# Substitutions in an antibody Fv designed against methylmalonyl-CoA mutase

The target was methylmalonyl-CoA mutase from Alphaproteobacteria.

Target sequence: MRQDEGLTRSVTRVLLVQLGNPVGDEIAQVVARSLRDLGVDVVYGGLQDSLQDIVQAAMQEDVDVVGVQLDSGNALDVSEKIGGQLSGIKVVQLAPNMTVEEAVTVIKEAGA

Starting Fv, numbered sequentially along each chain: VH: EVQLVESGGGLVQPGGSLRLSCAASGYSISRYGLHWVRQAPGKGLEWIGGIYLRSGKIIFSPKFKGRFTISADTSKNTAYLQMNSLRAEDTAVYYCARMSYVTPDNYWGQGTLVTVSS VL: DIQMTQSPSSLSASVGDRVTITCRASSSEVTNGLHWYQQKPGKAPKLLIYSVSKLQSGVPSRFSGSRSGTDFTLTISSLQPEDFATYYCQQLNGYSTFGQGTKVEIK

Backbone model:
Amino acid sequence: MRQDEGLTRSVTRVLLVQLGNPVGDEIAQVVARSLRDLGVDVVYGGLQDSLQDIVQAAMQEDVDVVGVQLDSGNALDVSEKIGGQLSGIKVVQLAPNMTVEEAVTVIKEAGA
Amino acid sequence: EVQLVESGGGLVQPGGSLRLSCAASGYSISRYGLHWVRQAPGKGLEWIGGIYLRSGKIIFSPKFKGRFTISADTSKNTAYLQMNSLRAEDTAVYYCARMSYVTPDNYWGQGTLVTVSS
Amino acid sequence: DIQMTQSPSSLSASVGDRVTITCRASSSEVTNGLHWYQQKPGKAPKLLIYSVSKLQSGVPSRFSGSRSGTDFTLTISSLQPEDFATYYCQQLNGYSTFGQGTKVEIK
Repeated sequence: MRQDEGLTRSVTRVLLVQLGNPVGDEIAQVVARSLRDLGVDVVYGGLQDSLQDIVQAAMQEDVDVVGVQLDSGNALDVSEKIGGQLSGIKVVQLAPNMTVEEAVTVIKEAGA
Repeated sequence: EVQLVESGGGLVQPGGSLRLSCAASGYSISRYGLHWVRQAPGKGLEWIGGIYLRSGKIIFSPKFKGRFTISADTSKNTAYLQMNSLRAEDTAVYYCARMSYVTPDNYWGQGTLVTVSS
Repeated sequence: DIQMTQSPSSLSASVGDRVTITCRASSSEVTNGLHWYQQKPGKAPKLLIYSVSKLQSGVPSRFSGSRSGTDFTLTISSLQPEDFATYYCQQLNGYSTFGQGTKVEIK
């Protein structure tokens, strides 16, 4: 459980990244803004070249949750592939047809 | 506004010990990794280690293993570098820094000078 | 351990010259976590480029970064008088490692 910290209340820290050739990173930025408006500490990592880059970013940023947006039609199970490397960090896959509200909810629940 | 302020530097004899402090403001050290970096006079930057309080992880450069320890007191929002068995080659400006892998977030203190001299 | 071999160790150039500084990683595991810093005497390092090629806010567009395999390059397209400084690369893959630095001097 997170405690209140310095100038902010106790909050979940989330890394948001994209993998592959996603259509429209504007949705991911709206999700990031919505999470920040709700007090979530969001690291917006943008497009990453590989699963290894995501693992390193999550570890180095010391986050609670990683939200990964994939290309439409990508069947990769990110949790299965990298979850074991990210002990103590929840991995959430953002489906291409999720609304902003759905994505925000899934991420917040993962950090609860 | 994010600020990092190092303190505790000074003159120390070889074989002595010194504890440096890095007081953070504008954010909580429990949420971001904090690194120690040093620079000997006229020399390059040398990474010492980092502390990641969310995961509880502390990582050192192998060069400093055994003589230096990193710790933090979240109630004071302060990280520490404990330096033991100091040698002349440990003379340097010591910085603390907050760094990011994928964002432009990058904050450094102005450094504190440690002089190890007989 | 990952080593970052930076070259050259120093260079002299004229205002307006194109300057190129290279860091070679000892491991192909170094990918996106590669940063470039500028440091002037008596000052803390200043981040110029993060994640290989992304420009920090307030840094002039004459600075750019690139990667080819394990070689990472900082380029200053037209050197200015305020660019006299020492430049460092830094990798962040597990451990962090700095290159040895490149001192840029005006002729």

All structures and binding effects were predicted by computation, and none was measured.

## Trial 1: heavy Arg31→Ser, Tyr52→Gln and Val102→Asn

In the starting Fv, heavy Arg31 (CDR-H1) formed a salt bridge with target Asp41, heavy Tyr52 (CDR-H2) lay against target Gln60 and Asp62, and heavy Val102 (CDR-H3) met target Gly45 and Glu61. Substituting Ser, Gln and Asn, respectively, was predicted to be strongly deleterious. No reliable complex emerged, so the loss could not be traced to particular contacts.

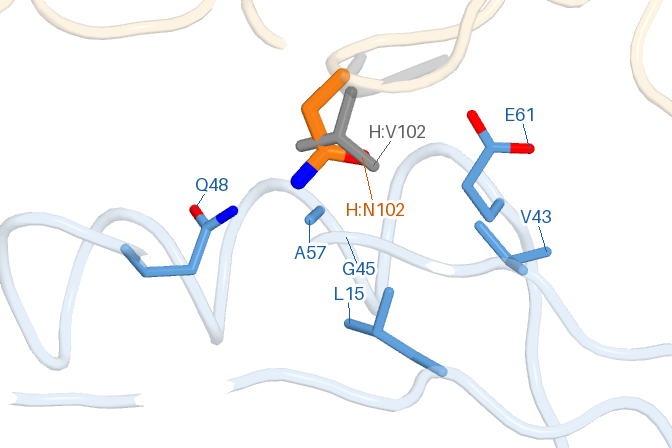
Heavy Val102→Asn (old side chain gray, new orange) near target Val43, Gly45 and Glu61 (blue). In every panel, a dashed line is a polar contact in that particular model; the text goes by what most predictions agree on, which may be fewer bonds.

## Trial 2: heavy Tyr27→Phe, Ser28→Arg and Thr103→Lys

Heavy Tyr27 and Ser28 (CDR-H1) had no persistent target contacts, while heavy Thr103 (CDR-H3) grazed target Val43, Tyr44 and Glu61. The variant ranked lower than the starting Fv. Heavy Arg28 brushed target Thr8 and heavy Lys103 rested on target Val43, so two charges were added without salt bridges, possibly at a desolvation cost.

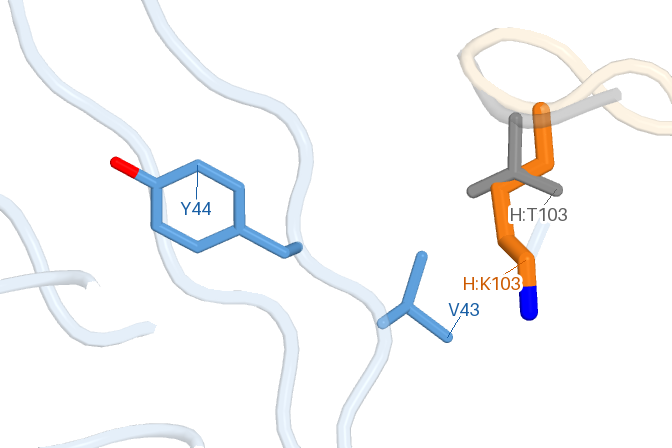
Heavy Thr103→Lys beside target Val43 and Tyr44.

## Trial 3: heavy Ser28→Thr

Heavy Ser28, which lacked a stable target partner, was changed alone to Thr. The effect was predicted to be neutral, probably because threonine also stayed clear of the target. The starting Fv remained the working design.

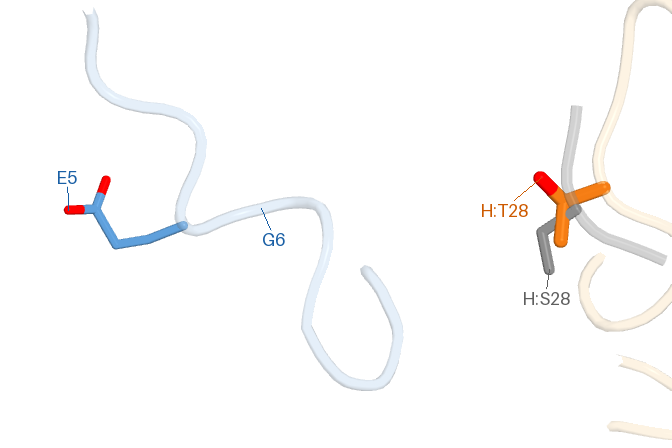
Heavy Ser28→Thr with target Glu5 and Gly6.

## Trial 4: light Thr31→Gly and Gly94→Pro

Light Thr31 (CDR-L1) hydrogen-bonded to target Asp53, and the backbone of light Gly94 (CDR-L3) to target Gln56 and Gln60, all on one helix. The double substitution was predicted to be beneficial and entered the working design.

Neither new residue engaged the target firmly. Instead, backbone hydrogen bonds appeared from heavy Met99 and Tyr101 to target Gln60 and from light Glu29 to target Gln52, while heavy Tyr52 and Val102 each lost a hydrogen bond. Glycine loosens a backbone and proline restricts it, so the pair may have reseated the loops along the helix.

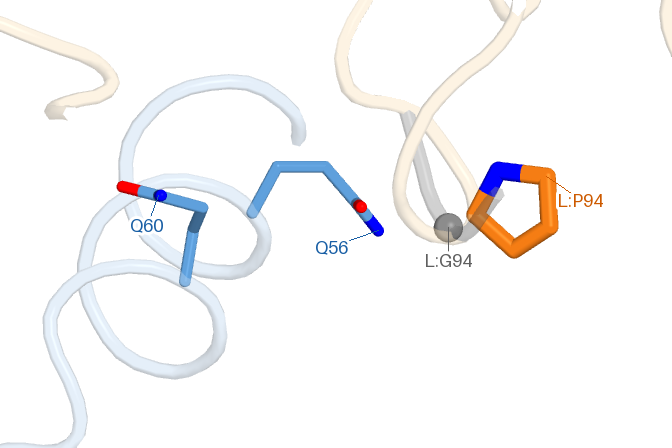
Light Gly94→Pro with target Gln56 and Gln60.

## Trial 5: light Ser28→Val, Gly31→Pro and Tyr95→His

Light Ser28 and Gly31 skimmed target Gln52, the glycine also reaching target Asp53, while light Tyr95 had no lasting contact. The variant underperformed the working design in silico. Light Pro31 pressed against target Asp53, but heavy Met99 and Tyr101 lost their backbone bonds to target Gln60. A stiffer CDR-L1 may have disturbed the fit.

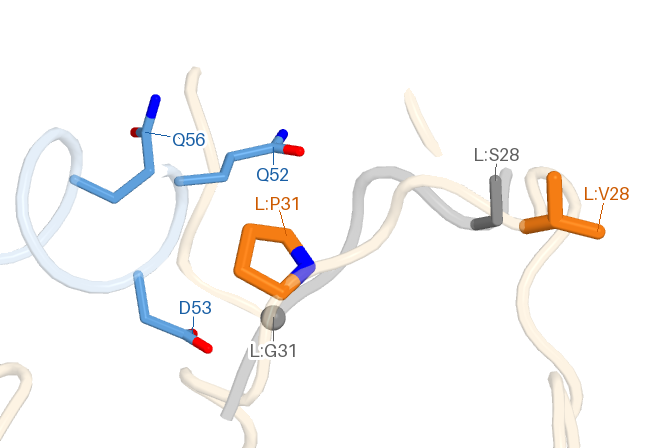
Light Gly31→Pro and Ser28→Val near target Gln52, Asp53 and Gln56.

## Trial 6: heavy Arg54→Asp and light Pro94→Gln

Heavy Arg54 (CDR-H2) formed a salt bridge with target Asp64 and contacted target Val11, Arg13 and Asp62; light Pro94 had no regular partner. The pair was predicted to be harmless but brought no gain and was not kept. In a shifted pose, heavy Asp54 paired with target Arg9 and light Gln94 engaged target Met59, perhaps offsetting repulsion from target Asp62 and Asp64.

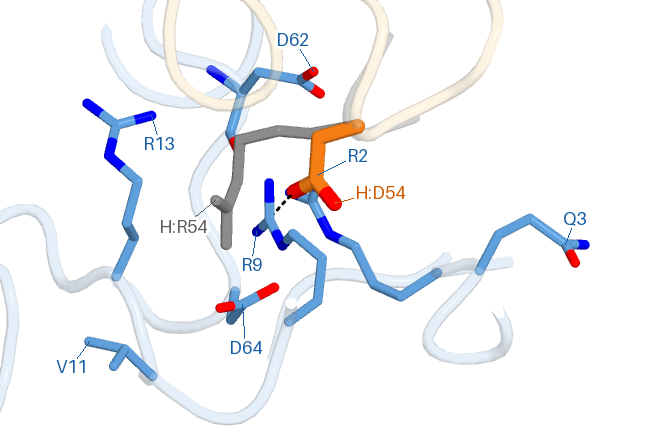
Heavy Arg54→Asp among target Arg9, Arg13, Asp62 and Asp64.

## Trial 7: heavy Ser100→Val

Heavy Ser100 (CDR-H3) hydrogen-bonded to target Glu61. Replacing it with Val was expected to hurt binding. Valine only leaned on that glutamate, and backbone bonds to target Gln60 and Gln52 disappeared elsewhere. In this pose, the added packing apparently did not repay the lost hydrogen bonds.

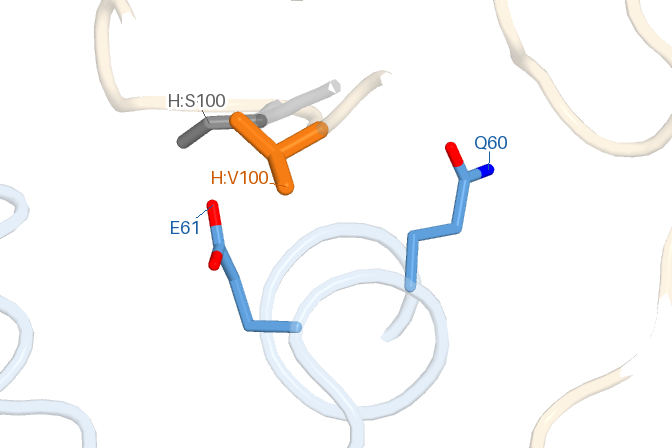
Heavy Ser100→Val beside target Gln60 and Glu61.

## Trial 8: light Glu29→Leu, Val30→Thr and Asn32→Asp

In CDR-L1, light Glu29 made a backbone bond to target Gln52, which light Val30 grazed, and light Asn32 hydrogen-bonded to target Asp49 and Asp53. The triple substitution ranked far lower. Light Leu29 and Thr30 disengaged, and light Asp32 placed a negative charge beside both target aspartates, making repulsion a likely contributor.

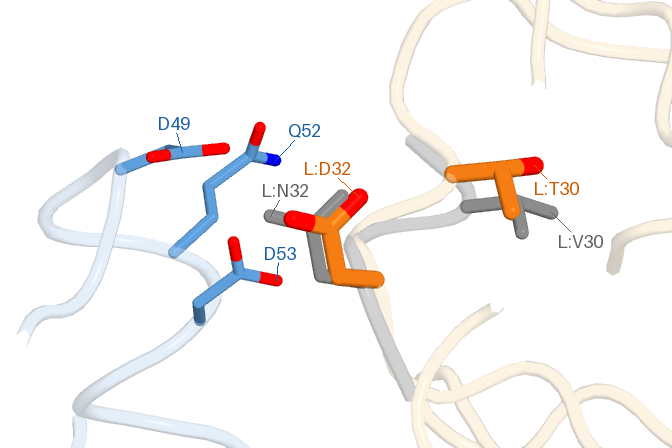
Light Asn32→Asp and Val30→Thr near target Asp49, Gln52 and Asp53.

## Trial 9: heavy Tyr52→Asn, heavy Ser100→Gln and light Glu29→Leu

Heavy Tyr52 covered target Gln60 and Asp62, heavy Ser100 bonded to target Glu61, and the light Glu29 backbone bonded to target Gln52. Changing all three was predicted to be very harmful. The Fv could not be placed with confidence, leaving the cause open, although trial 1 had also removed this tyrosine with the same result.

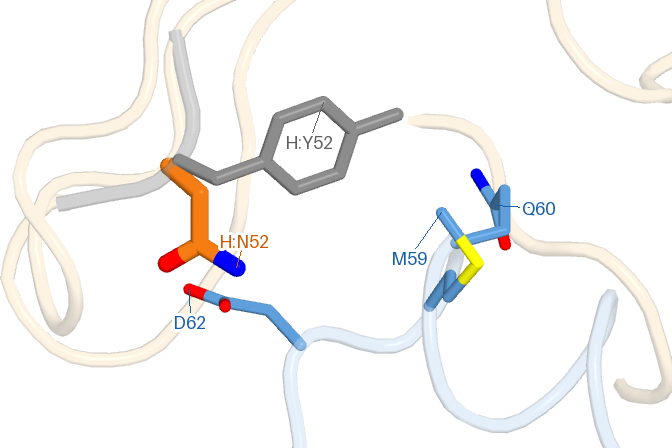
Heavy Tyr52→Asn, overlaid on the earlier pose, with target Met59, Gln60 and Asp62.

## Trial 10: heavy Arg31→Lys, His35→Tyr and Met99→Leu

Heavy Arg31 paired with target Asp41, while target Gln60 received a glancing contact from heavy His35 (CDR-H1) and a backbone bond from heavy Met99 (CDR-H3). The combination was predicted to be deleterious. Heavy Tyr35 hydrogen-bonded to target Gln60 and heavy Leu99 kept the backbone bond, but heavy Lys31 made no salt bridge. Conserving the charge may not have replaced arginine's reach.

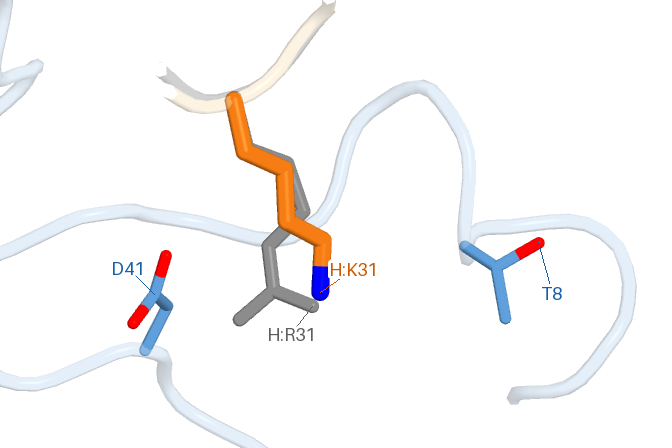
Heavy Arg31→Lys with target Thr8 and Asp41.

## Trial 11: heavy Ser55→Asp and light Pro94→Asp

Heavy Ser55 (CDR-H2) bonded to target Asp62 through both side chain and backbone, whereas light Pro94 was unengaged. With aspartate at both positions, the design ranked much lower. The pose moved, heavy Asp55 lost contact, and light Asp94 only brushed target Gln60. The acidic target loop plausibly repelled the carboxylate that replaced a hydrogen-bond donor.

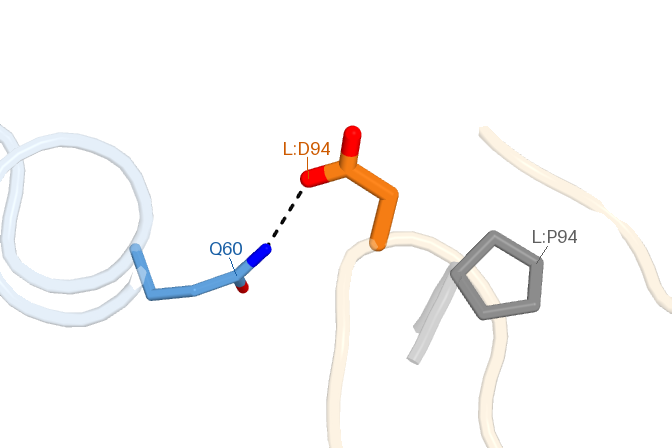
Light Pro94→Asp near target Gln60, with the old binder overlaid on the new pose.

## Trial 12: heavy Tyr101→His and light Leu92→Asp

Heavy Tyr101 (CDR-H3) lay across target Gln56, Ala57 and Gln60 and hydrogen-bonded to target Asp53; light Leu92 (CDR-L3) skimmed target Gln56. This variant underperformed severely in silico. In an altered pose, light Asp92 reached target Gln60, but heavy His101 no longer contacted target Asp53 or Gln56. The smaller ring probably spanned less of the helix, and another carboxylate may have suited this acidic surface poorly.

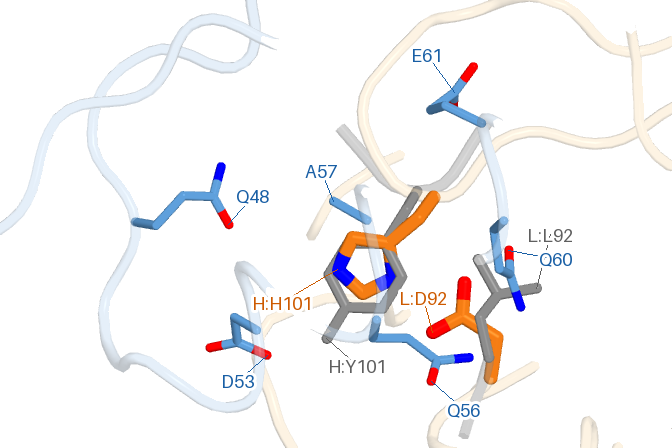
Heavy Tyr101→His and light Leu92→Asp with target Asp53, Gln56, Ala57 and Gln60.

## Trial 13: light Asn93→Ser

Light Asn93 (CDR-L3) sat against target Gln56 and hydrogen-bonded to it. Serine was predicted to be helpful and was carried forward. It kept the packing without the bond, while heavy His35 and Tyr52 gained hydrogen bonds to target Gln60 and heavy Tyr101 lost one. The shorter side chain may have let neighbouring loops settle more favorably.

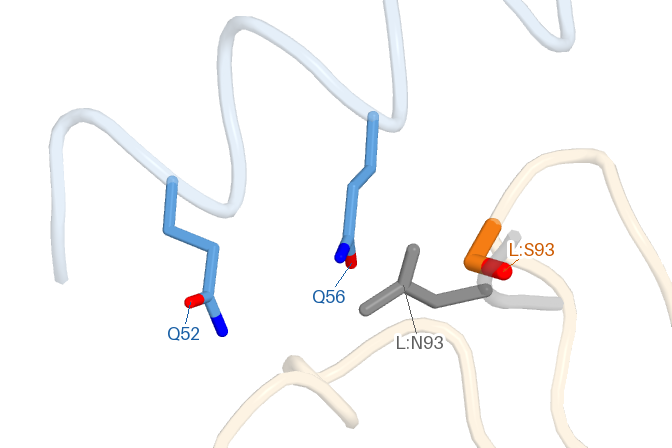
Light Asn93→Ser beside target Gln52 and Gln56.

## Trial 14: heavy Leu53→Gln, Ser55→Thr and Ser100→Phe

Heavy Leu53 (CDR-H2) grazed target Asp62, heavy Ser55 hydrogen-bonded to it, and heavy Ser100 bonded to target Glu61. The variant outperformed the working design in silico and replaced it.

The pose shifted, and heavy Thr55 nestled against target Met59, Leu86 and Ile89. Heavy Gln53 made a backbone bond to target Asp62, and heavy Phe100 lay against target Glu61. Covering the hydrophobic patch may have outweighed the lost hydrogen bonds, including those of heavy His35 and Tyr52 to target Gln60, although this trial did not separate the three substitutions.

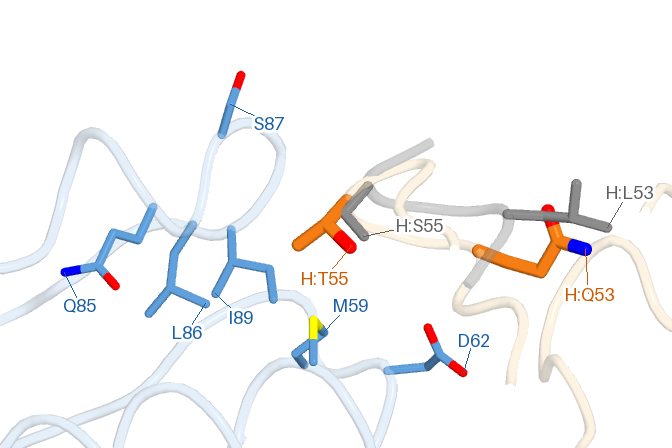
Heavy Ser55→Thr and Leu53→Gln near target Met59, Asp62, Leu86 and Ile89, with the old binder overlaid on the new pose.

## Trial 15: heavy Arg31→Asn and Gly33→Leu

Heavy Arg31 now formed a salt bridge with target Asp64 and lay against target Arg13, while the heavy Gly33 backbone (CDR-H1) bonded to target Asp62. The substitutions were expected to hurt greatly. Heavy Asn31 kept only faint contacts, heavy Leu33 met target Gln60, and the pose shifted, separating heavy Thr55 from target Met59. The missing salt bridge, the added bulk or both could have been responsible.

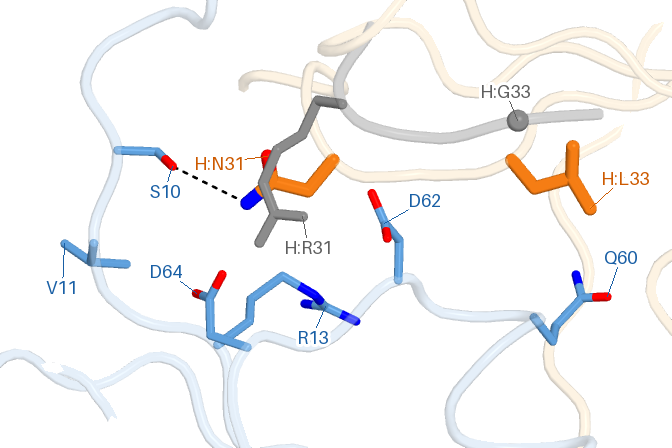
Heavy Arg31→Asn and Gly33→Leu among target Arg13, Gln60, Asp62 and Asp64.

## Trial 16: heavy Tyr52→Lys and Thr55→Ile

Heavy Tyr52 rested on target Met59 and Gln60, and heavy Thr55 on target Met59, Leu86 and Ile89. The pair was predicted to be strongly deleterious. Heavy Lys52 scarcely reached the target, and heavy Ile55 retained only target Met59. A flexible lysine probably replaced the flat ring poorly, though isoleucine may also have fitted badly.

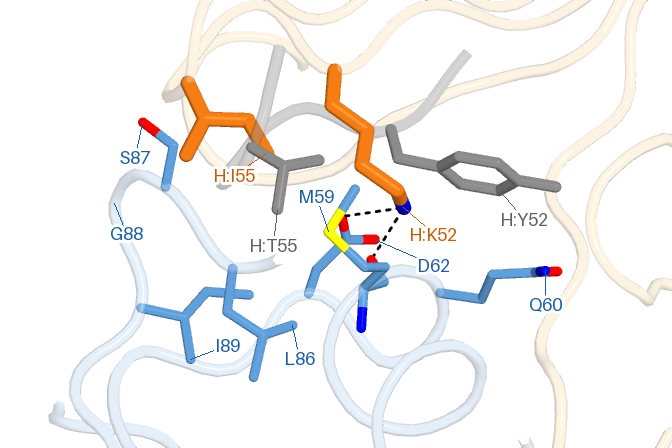
Heavy Thr55→Ile and Tyr52→Lys with target Met59, Gln60, Leu86 and Ile89.

## Trial 17: heavy Thr55→Ser

Heavy Thr55, seated on the hydrophobic patch, was returned to Ser. This single reversion ranked far lower. Serine left the patch for a backbone bond to target Asp62, and heavy Tyr52 and Arg54 resumed earlier contacts. Threonine's extra methyl group thus appeared important for holding the newer arrangement, at least alongside heavy Gln53 and Phe100.

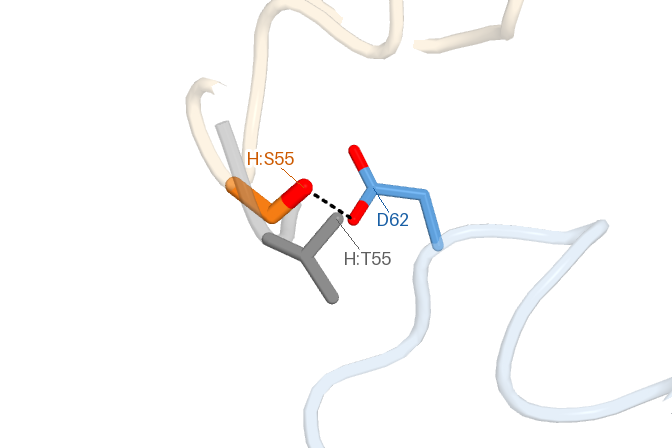
Heavy Thr55→Ser near target Asp62, with the old binder overlaid on the new pose.

## Trial 18: heavy Arg54→Pro

Heavy Arg54 contacted target Asp62 and Ile89 and formed a salt bridge with target Asp64. Proline was predicted to be harmful. It merely skirted the acidic loop, and heavy Thr55 lost target Met59 and Leu86. Since aspartate had been tolerated in trial 6, albeit in another background, backbone restriction may have mattered alongside the lost charge.

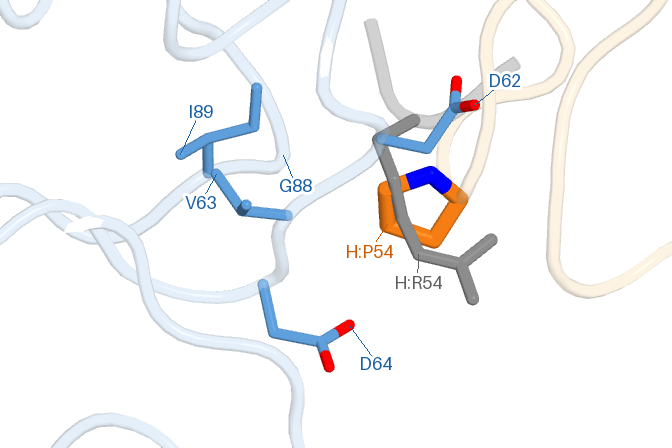
Heavy Arg54→Pro beside target Asp62, Val63, Asp64 and Ile89.

## The resulting design

The design from trial 14 was best overall and ranked far higher than the starting Fv, with a confidently predicted interface. It carried heavy Leu53→Gln, Ser55→Thr and Ser100→Phe, and light Thr31→Gly, Asn93→Ser and Gly94→Pro.

Final Fv: VH: EVQLVESGGGLVQPGGSLRLSCAASGYSISRYGLHWVRQAPGKGLEWIGGIYQRTGKIIFSPKFKGRFTISADTSKNTAYLQMNSLRAEDTAVYYCARMFYVTPDNYWGQGTLVTVSS VL: DIQMTQSPSSLSASVGDRVTITCRASSSEVGNGLHWYQQKPGKAPKLLIYSVSKLQSGVPSRFSGSRSGTDFTLTISSLQPEDFATYYCQQLSPYSTFGQGTKVEIK

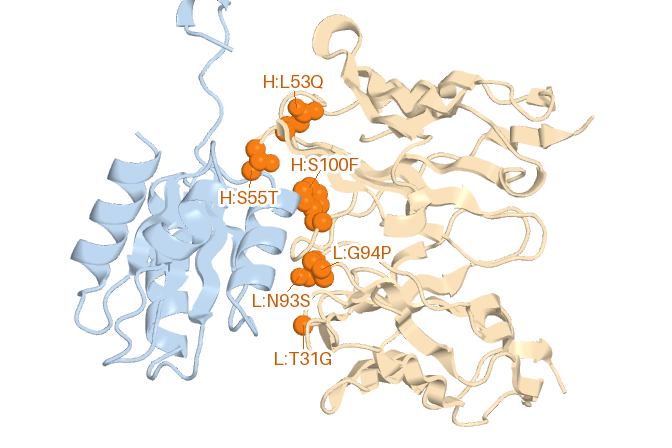
The final complex, with the target pale blue, the binder pale orange and the substituted side chains as orange spheres.

## What the predictions favored

Along the target helix from Gln52 to Glu61, the predictions favored aromatic cover from heavy Tyr52 and Tyr101, although these were only replaced alongside other residues. The backbone of heavy residues 101 to 103 hydrogen-bonded to target Glu61. Serine was preferred to asparagine at light 93, and light Gly31 and Pro94 were favored as a pair.

At the target's acidic Asp62 and Asp64 loop, the best model used arginines at heavy 31 and 54, plus backbone bonds from heavy 33, 53 and 54. The adjacent target patch of Met59, Leu86 and Ile89 favored threonine at heavy 55, the largest effect isolated by one substitution.

The predictions argued against aspartate at light 32 or 92 or heavy 55, each tested only in combination, and against proline at heavy 54 or valine at heavy 100. They generally disfavored gaining a local contact at the expense of those made by neighbouring loops.